The target is an SGNH hydrolase-type esterase domain-containing protein from Gammaproteobacteria.

Target sequence: MWCGAAFAALPMRAVAAEKTPANQPTILVLGDSLSAGYGLDAQVGWVSLLQSKLKAEGFPHRVANASISGDTTSGGLARLPAALDRNQPQIVLIELGGNDGLRGLPLKAMRENLSTLVDKARAGGAQVLLFEIMIPPNYGAAYTKGFSDSFKQVAEAKQVPLVPFFLLPLVGKDGAFQDDGIHPSAASQPLMLEAVWPRLEPLLKTLNP

Starting minibinder: MLVSREELIEKLKKVLKKAMKNGANPSLIYQLSVALRSYQDEVEENGDEENKTEKEKEYEERSEKLLEKYE

Predicted starting complex, target first:
Amino acid sequence: MWCGAAFAALPMRAVAAEKTPANQPTILVLGDSLSAGYGLDAQVGWVSLLQSKLKAEGFPHRVANASISGDTTSGGLARLPAALDRNQPQIVLIELGGNDGLRGLPLKAMRENLSTLVDKARAGGAQVLLFEIMIPPNYGAAYTKGFSDSFKQVAEAKQVPLVPFFLLPLVGKDGAFQDDGIHPSAASQPLMLEAVWPRLEPLLKTLNP
Amino acid sequence: MLVSREELIEKLKKVLKKAMKNGANPSLIYQLSVALRSYQDEVEENGDEENKTEKEKEYEERSEKLLEKYE
Repeated sequence: MWCGAAFAALPMRAVAAEKTPANQPTILVLGDSLSAGYGLDAQVGWVSLLQSKLKAEGFPHRVANASISGDTTSGGLARLPAALDRNQPQIVLIELGGNDGLRGLPLKAMRENLSTLVDKARAGGAQVLLFEIMIPPNYGAAYTKGFSDSFKQVAEAKQVPLVPFFLLPLVGKDGAFQDDGIHPSAASQPLMLEAVWPRLEPLLKTLNP
Repeated sequence: MLVSREELIEKLKKVLKKAMKNGANPSLIYQLSVALRSYQDEVEENGDEENKTEKEKEYEERSEKLLEKYE
């Protein structure tokens, strides 16, 4: 039964000290189909590649992907409190608005929702990185311009960094989009990550002084 | 030769309008729209400067590649 070996304490103590870094920082991705990996096999999407790159670059962060295909800024706002509570992130990436634009939704409401997303994430203690989004010109030049300007307006008003539209590197590349013409292909995912990285990396270093 | 900021913007607008009228591939229309908006935004932010920024040069190159594919 106990024949001289109450060693249970010894292995637990030693193993716990080595295996568990204190307070692993978390990056929350709150996005739509572009971040959920719509039409892609598991582990192919740019958010999965981000997890691999963080490890390769020596950062301790884990990535929580709370992205939902088809989601709007209103949908993201509704689910952000639970995502913050669950993940307690140090950094929140906001990649929303494309579906607002594709549906022609009011730009003022979209800007208000984006502003509130930033405020709530920061109130939860996170740094925020906002993604600029661009859409097809279905609703005409004035709407298209007002749509893309909204992200710059929110980033400036809230004093948060802005990722330039991370699909820009795909322009002019063969096979960059899926058959629907708007969702990036599997081959595009590394380029999307590389477009995000220069704006994300400084935030990672601030968390790890 | 025809490298002015205004000339590239007008060519992108013309090609985009033609592509939309002709019912071109949705991906091409989207890419033309992204190229036009990105380049216009960069010119508005930095177009007063005599020398082009690195971002402006990149957007020019991507626009030119895209225009070659359409033509």

Every structure and binding outcome here comes from computational prediction, and none has been measured.

## Step 1: Y59E and R62I

Both mutations sit on the binder's third helix. Y59 rests against the target's L168, while R62 touches L168 and P169 and hydrogen-bonds to the P169 backbone.

For binding to the target, the pair is predicted to be very harmful, and no reliable complex emerges. Glutamate brings a charge next to a leucine, and isoleucine lacks arginine's reach and hydrogen-bonding side chain. Either could explain the loss.

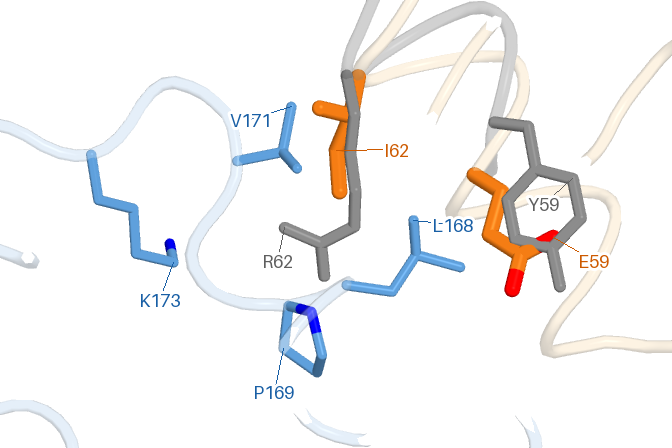
R62I and Y59E near the target's L168, P169, V171 and K173, with old side chains in gray, new ones in orange and target residues in blue. The close-ups each come from a single predicted structure, whose polar contacts are dashed; the text goes by what most predictions agree on, which may be fewer bonds.

## Step 2: Y30H and K55E

Y30, on the binder's second helix, lies against the target's I135, P136, F165 and I182 and hydrogen-bonds to the M134 backbone. K55, on the third helix, is near the target's like-charged R199.

The predicted binding outlook is strongly negative, with no dependable placement of the binder. K55E should ease a repulsion, so suspicion falls on histidine, which is smaller and more polar than the tyrosine it replaces in this hydrophobic site.

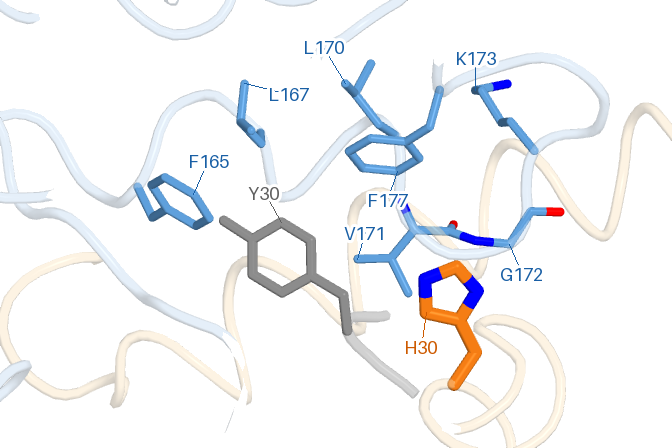
Y30H overlaid on the earlier pose, with target residues including F165, L167, V171 and F177.

## Step 3: Y30H and R62K

Y30H again replaces the ring beside the target's F165, this time with a lysine for the arginine that bonds to the target's P169 backbone.

Following these mutations, the binder is expected to bind much less tightly, and its pose is uncertain. Y30H has now fared badly with different partners, which adds to the case against it. Lysine keeps the charge at 62, but its own effect cannot be separated.

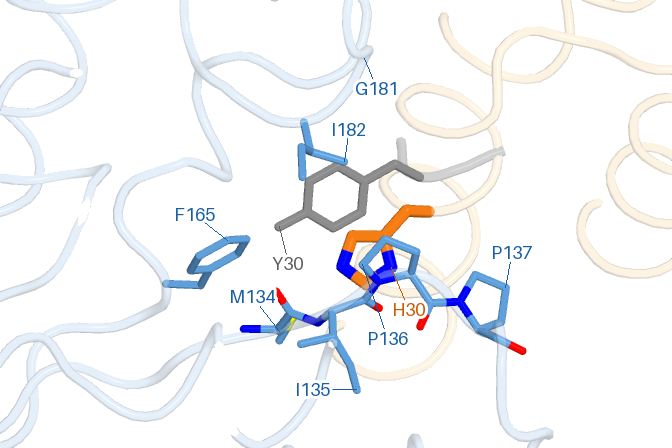
Y30H overlaid on the earlier pose, with target residues including M134, I135, P136, F165 and I182.

## Step 4: S27V and R62L

S27, early in the binder's second helix, touches the target's G181. R62 lies over the target's L168 and P169.

The variant shows far poorer predicted binding and no trustworthy pose. Leucine gives up the arginine's hydrogen bond, and valine may crowd the loop at G181. The starting sequence remains the best design so far.

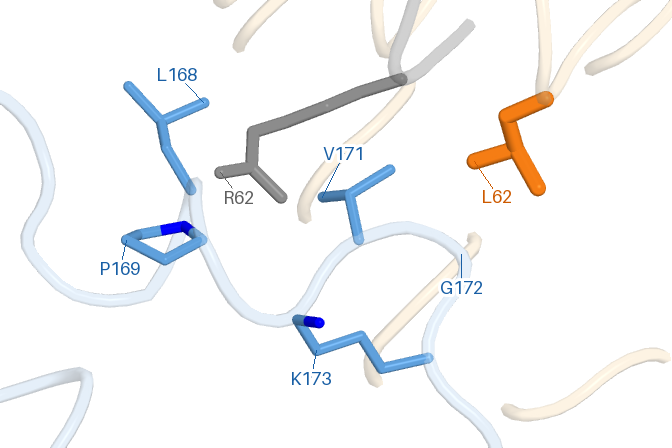
R62L overlaid on the earlier pose, near the target's L168, P169, V171, G172 and K173.

## Step 5: R37E and L66I

R37, midway along the binder's second helix, touches the target's M134, K145 and S148, which puts its positive charge close to that of K145. L66, on the third helix, touches the target's V171.

For binding, the pair is predicted to be beneficial, and both mutations are carried forward. E37 keeps the M134 contact and hydrogen-bonds to S148, I66 stays on V171, and the binder's R62 gains a bond to the L168 backbone. Relief of the repulsion with K145 is a plausible cause, though L66I may contribute.

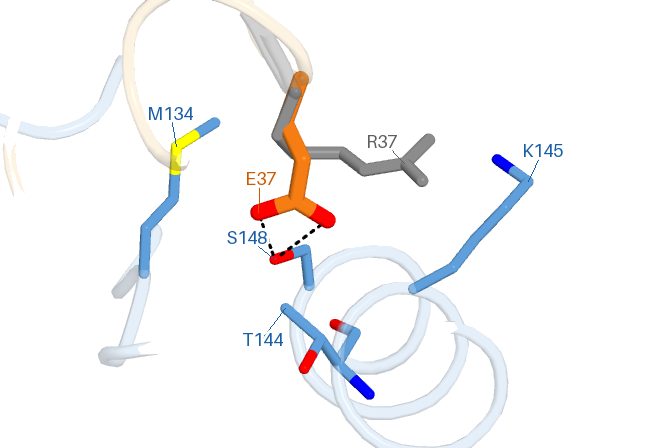
R37E beside the target's M134, T144, K145 and S148.

## Step 6: Y30F and E37I

The binder's Y30 hydrogen-bonds to the target's M134 backbone from within its hydrophobic site. E37 touches M134 and bonds to S148.

The predicted outlook is about neutral, and neither mutation is kept. Both hydrogen bonds disappear. F30 stays against I135, P136 and F165 and reaches F177 in place of M134 and I182, while I37 touches M134 and T144. Nonpolar contact may make up for the lost bonds, and the ring at 30 seems to matter more than its hydroxyl.

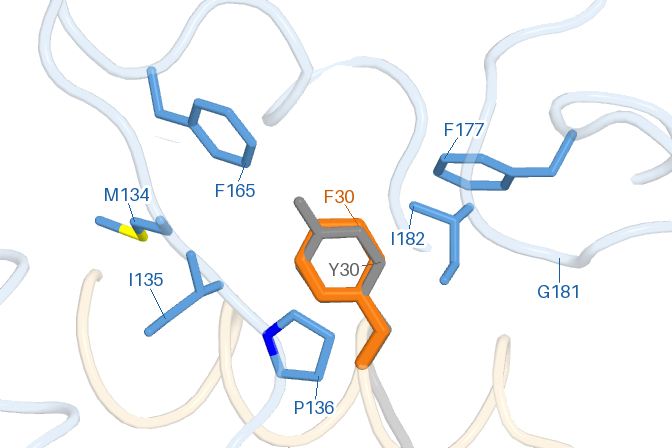
Y30F among target residues including M134, I135, P136, F165, F177 and I182.

## Step 7: S63A and Y70V

S63 and Y70 are on the binder's third helix, and neither makes lasting contact with the target.

Following these mutations, the binder is predicted to bind more tightly, and both join the best design so far. The new residues also stay clear of the target. Elsewhere, the binder's E45 regains a salt bridge with K152, K55 meets P164, and R62 trades its bond to the L168 backbone for one to that of V171. The effect appears indirect, perhaps because alanine favors a helix more than serine does.

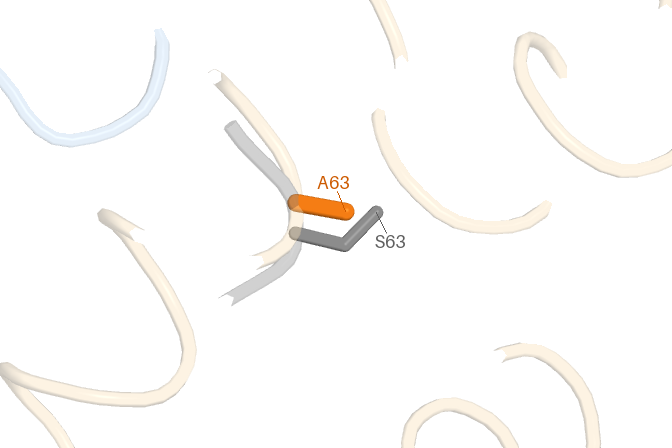
S63A, with no target residue near enough to be drawn.

## Step 8: E37P and E44I

On the binder's second helix, E37 touches the target's M134 and T144 and bonds to S148. E44 only grazes the target's K145.

The variant shows much poorer predicted binding, without a credible pose. Proline is the likelier cause, since it breaks backbone hydrogen bonding in the helix that carries most of the interface.

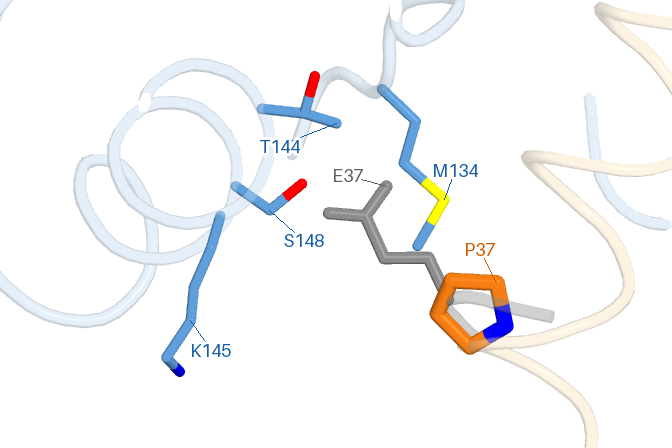
E37P near the target's M134, T144, K145 and S148.

## Step 9: Y30L and E37Y

These mutations replace the binder's ring against the target's M134, I135, P136, F165 and I182, and its glutamate bonded to S148.

For binding, the pair is predicted to be highly detrimental. L30 leaves those partners for F177, and Y37 touches only T144. The binder's I29 and S33 lose P137, which L16 now meets, and S27 gains a backbone hydrogen bond to G181. The binder seems to shift, perhaps because leucine cannot fill the ring's site or tyrosine is too bulky at 37.

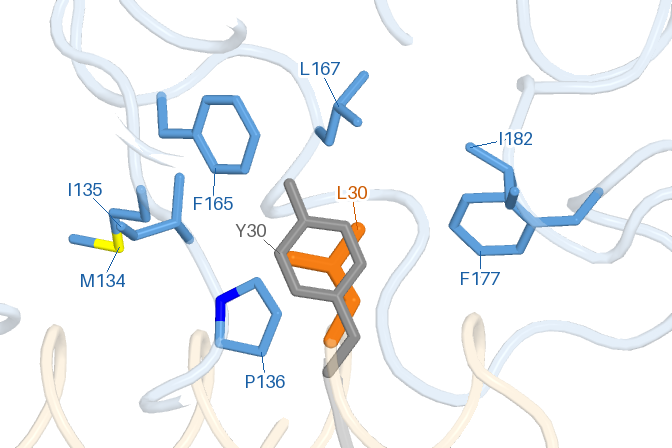
Y30L with target residues including M134, I135, P136, F165 and F177.

## Step 10: V34Y and S38I

The binder's V34 nestles among the target's M134, F165, L168 and V171. One turn along, S38 just brushes M134 and L168.

The predicted outlook is strongly negative, and no convincing complex forms. Both side chains grow, and a site that already surrounds valine probably has no room for tyrosine.

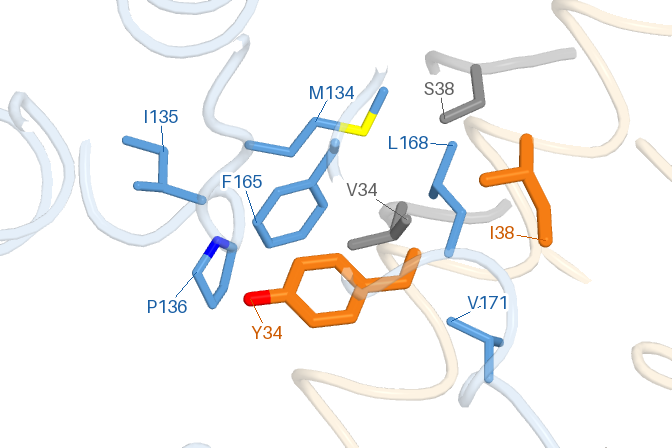
V34Y and S38I facing target residues including M134, F165, L168 and V171.

## Step 11: Q31L and R62W

The binder's Q31 touches the target's V171 and F177 and hydrogen-bonds to the G172 backbone. R62 spans L168, P169 and V171 and bonds to the V171 backbone, near the like-charged K173.

Following these mutations, the binder is expected to bind far less tightly. L31 keeps V171 and F177 and adds L170, while W62 touches only V171 and G172. Both backbone bonds vanish, and the binder's Y30 loses I182 and V34 loses V171. This stretch of the target seems to need hydrogen-bond donors suitably placed for its backbone.

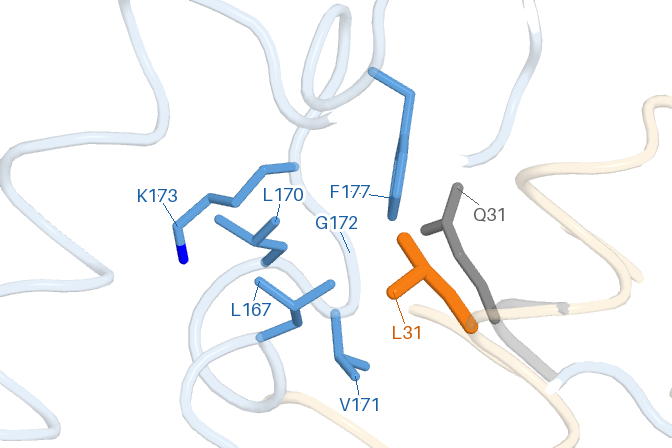
Q31L near target residues including L170, V171, G172 and F177.

## Step 12: Q31L and E45K

Q31L again replaces the binder's link to the target's G172 backbone. E45, late in the second helix, forms a salt bridge with the target's K152.

The variant shows far poorer predicted binding. L31 retains V171 and F177 without the hydrogen bond, K45 makes no lasting contact, and the binder's Y30 again loses I182. Both mutations remove a polar anchor, and K152 may also repel the new lysine.

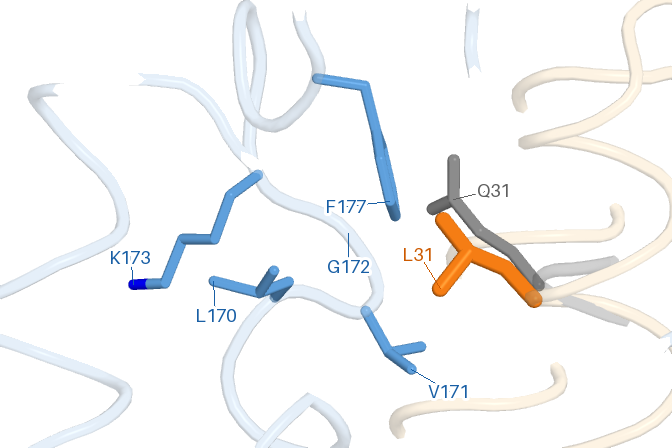
Q31L beside the target's L170, V171, G172, K173 and F177.

## Step 13: E37W and I66V

The binder's E37 contacts the target's M134, T144 and S148, and I66 covers V171 and G172.

For binding, the pair is predicted to be harmful. W37 lies along A141, T144 and K145, giving up M134 and the S148 bond, while the shorter V66 keeps only V171. Isoleucine was tolerated at 37 without that bond, so tryptophan's bulk or the reduced contact at 66 is the likelier explanation.

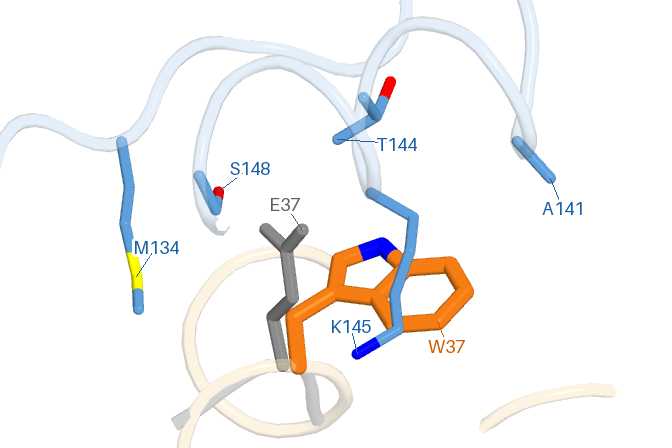
E37W with the target's M134, A141, T144, K145 and S148.

## Step 14: Q31R and Y59K

The binder's Q31 sits by the target's V171, G172 and F177, and Y59 rests on L168.

The predicted outlook is strongly negative, with the pose left unresolved. Both mutations put a positive charge against hydrophobic surface. Arginine can donate hydrogen bonds, but it may be too long for glutamine's place.

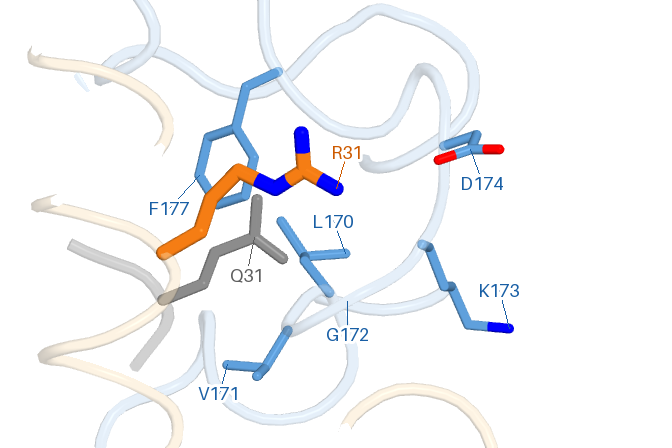
Q31R near target residues including V171, G172, K173 and F177.

## Step 15: V34A and E44D

The binder's V34 fills the space among the target's M134, F165, L168 and V171, while E44 is in marginal contact with K145.

Following these mutations, the binder is expected to bind much less tightly, and no reliable pose is found. E44D is a mild change at the edge, so a cavity left by alanine is the more probable cause. Together with step 10, this suggests that size matters at 34.

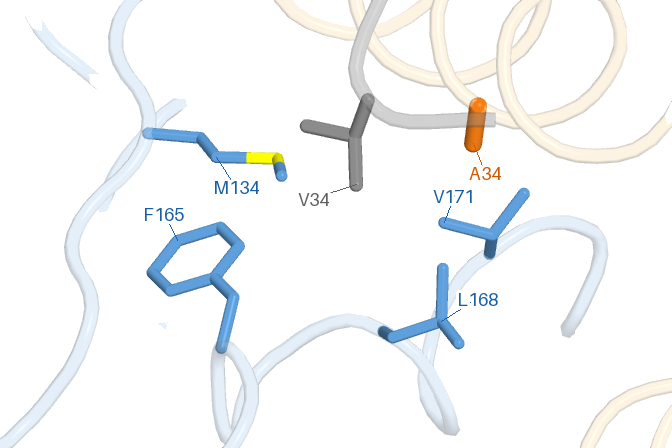
V34A overlaid on the earlier pose, among the target's M134, F165, L168 and V171.

## What this target wants from a binder

The best design overall comes from step 7 and carries R37E, S63A, L66I and Y70V. Its modelled interface is confident, and its predicted binding is far better than that of the start.

Final sequence: MLVSREELIEKLKKVLKKAMKNGANPSLIYQLSVALESYQDEVEENGDEENKTEKEKEYEERAEKILEKVE

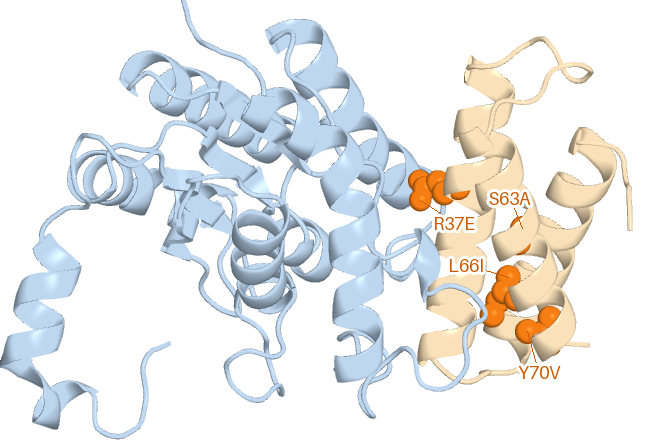
The final complex, with the target in pale blue, the binder in pale orange and the side chains that differ from the start as orange spheres.

All mutations came in pairs, so the preferences at single positions are inferences. The predictions favor a hydrophobic center on the binder's second helix, with tyrosine or phenylalanine at 30 against the target's I135, P136 and F165, and valine at 34 between M134 and V171. They also favor keeping Q31 and R62, which bond to the target's backbone at G172 and V171, with Y59 on L168 and isoleucine at 66 over V171.

Near the target's K145 and K152, the predictions favor glutamate at binder positions 37 and 45, although isoleucine at 37 is tolerated alongside Y30F. Away from the interface, they favor A63 and V70 together. They disfavor histidine or leucine at 30, a much larger or smaller residue at 34, proline or a large ring at 37, a charge at 59, and a positive residue facing the target's lysines.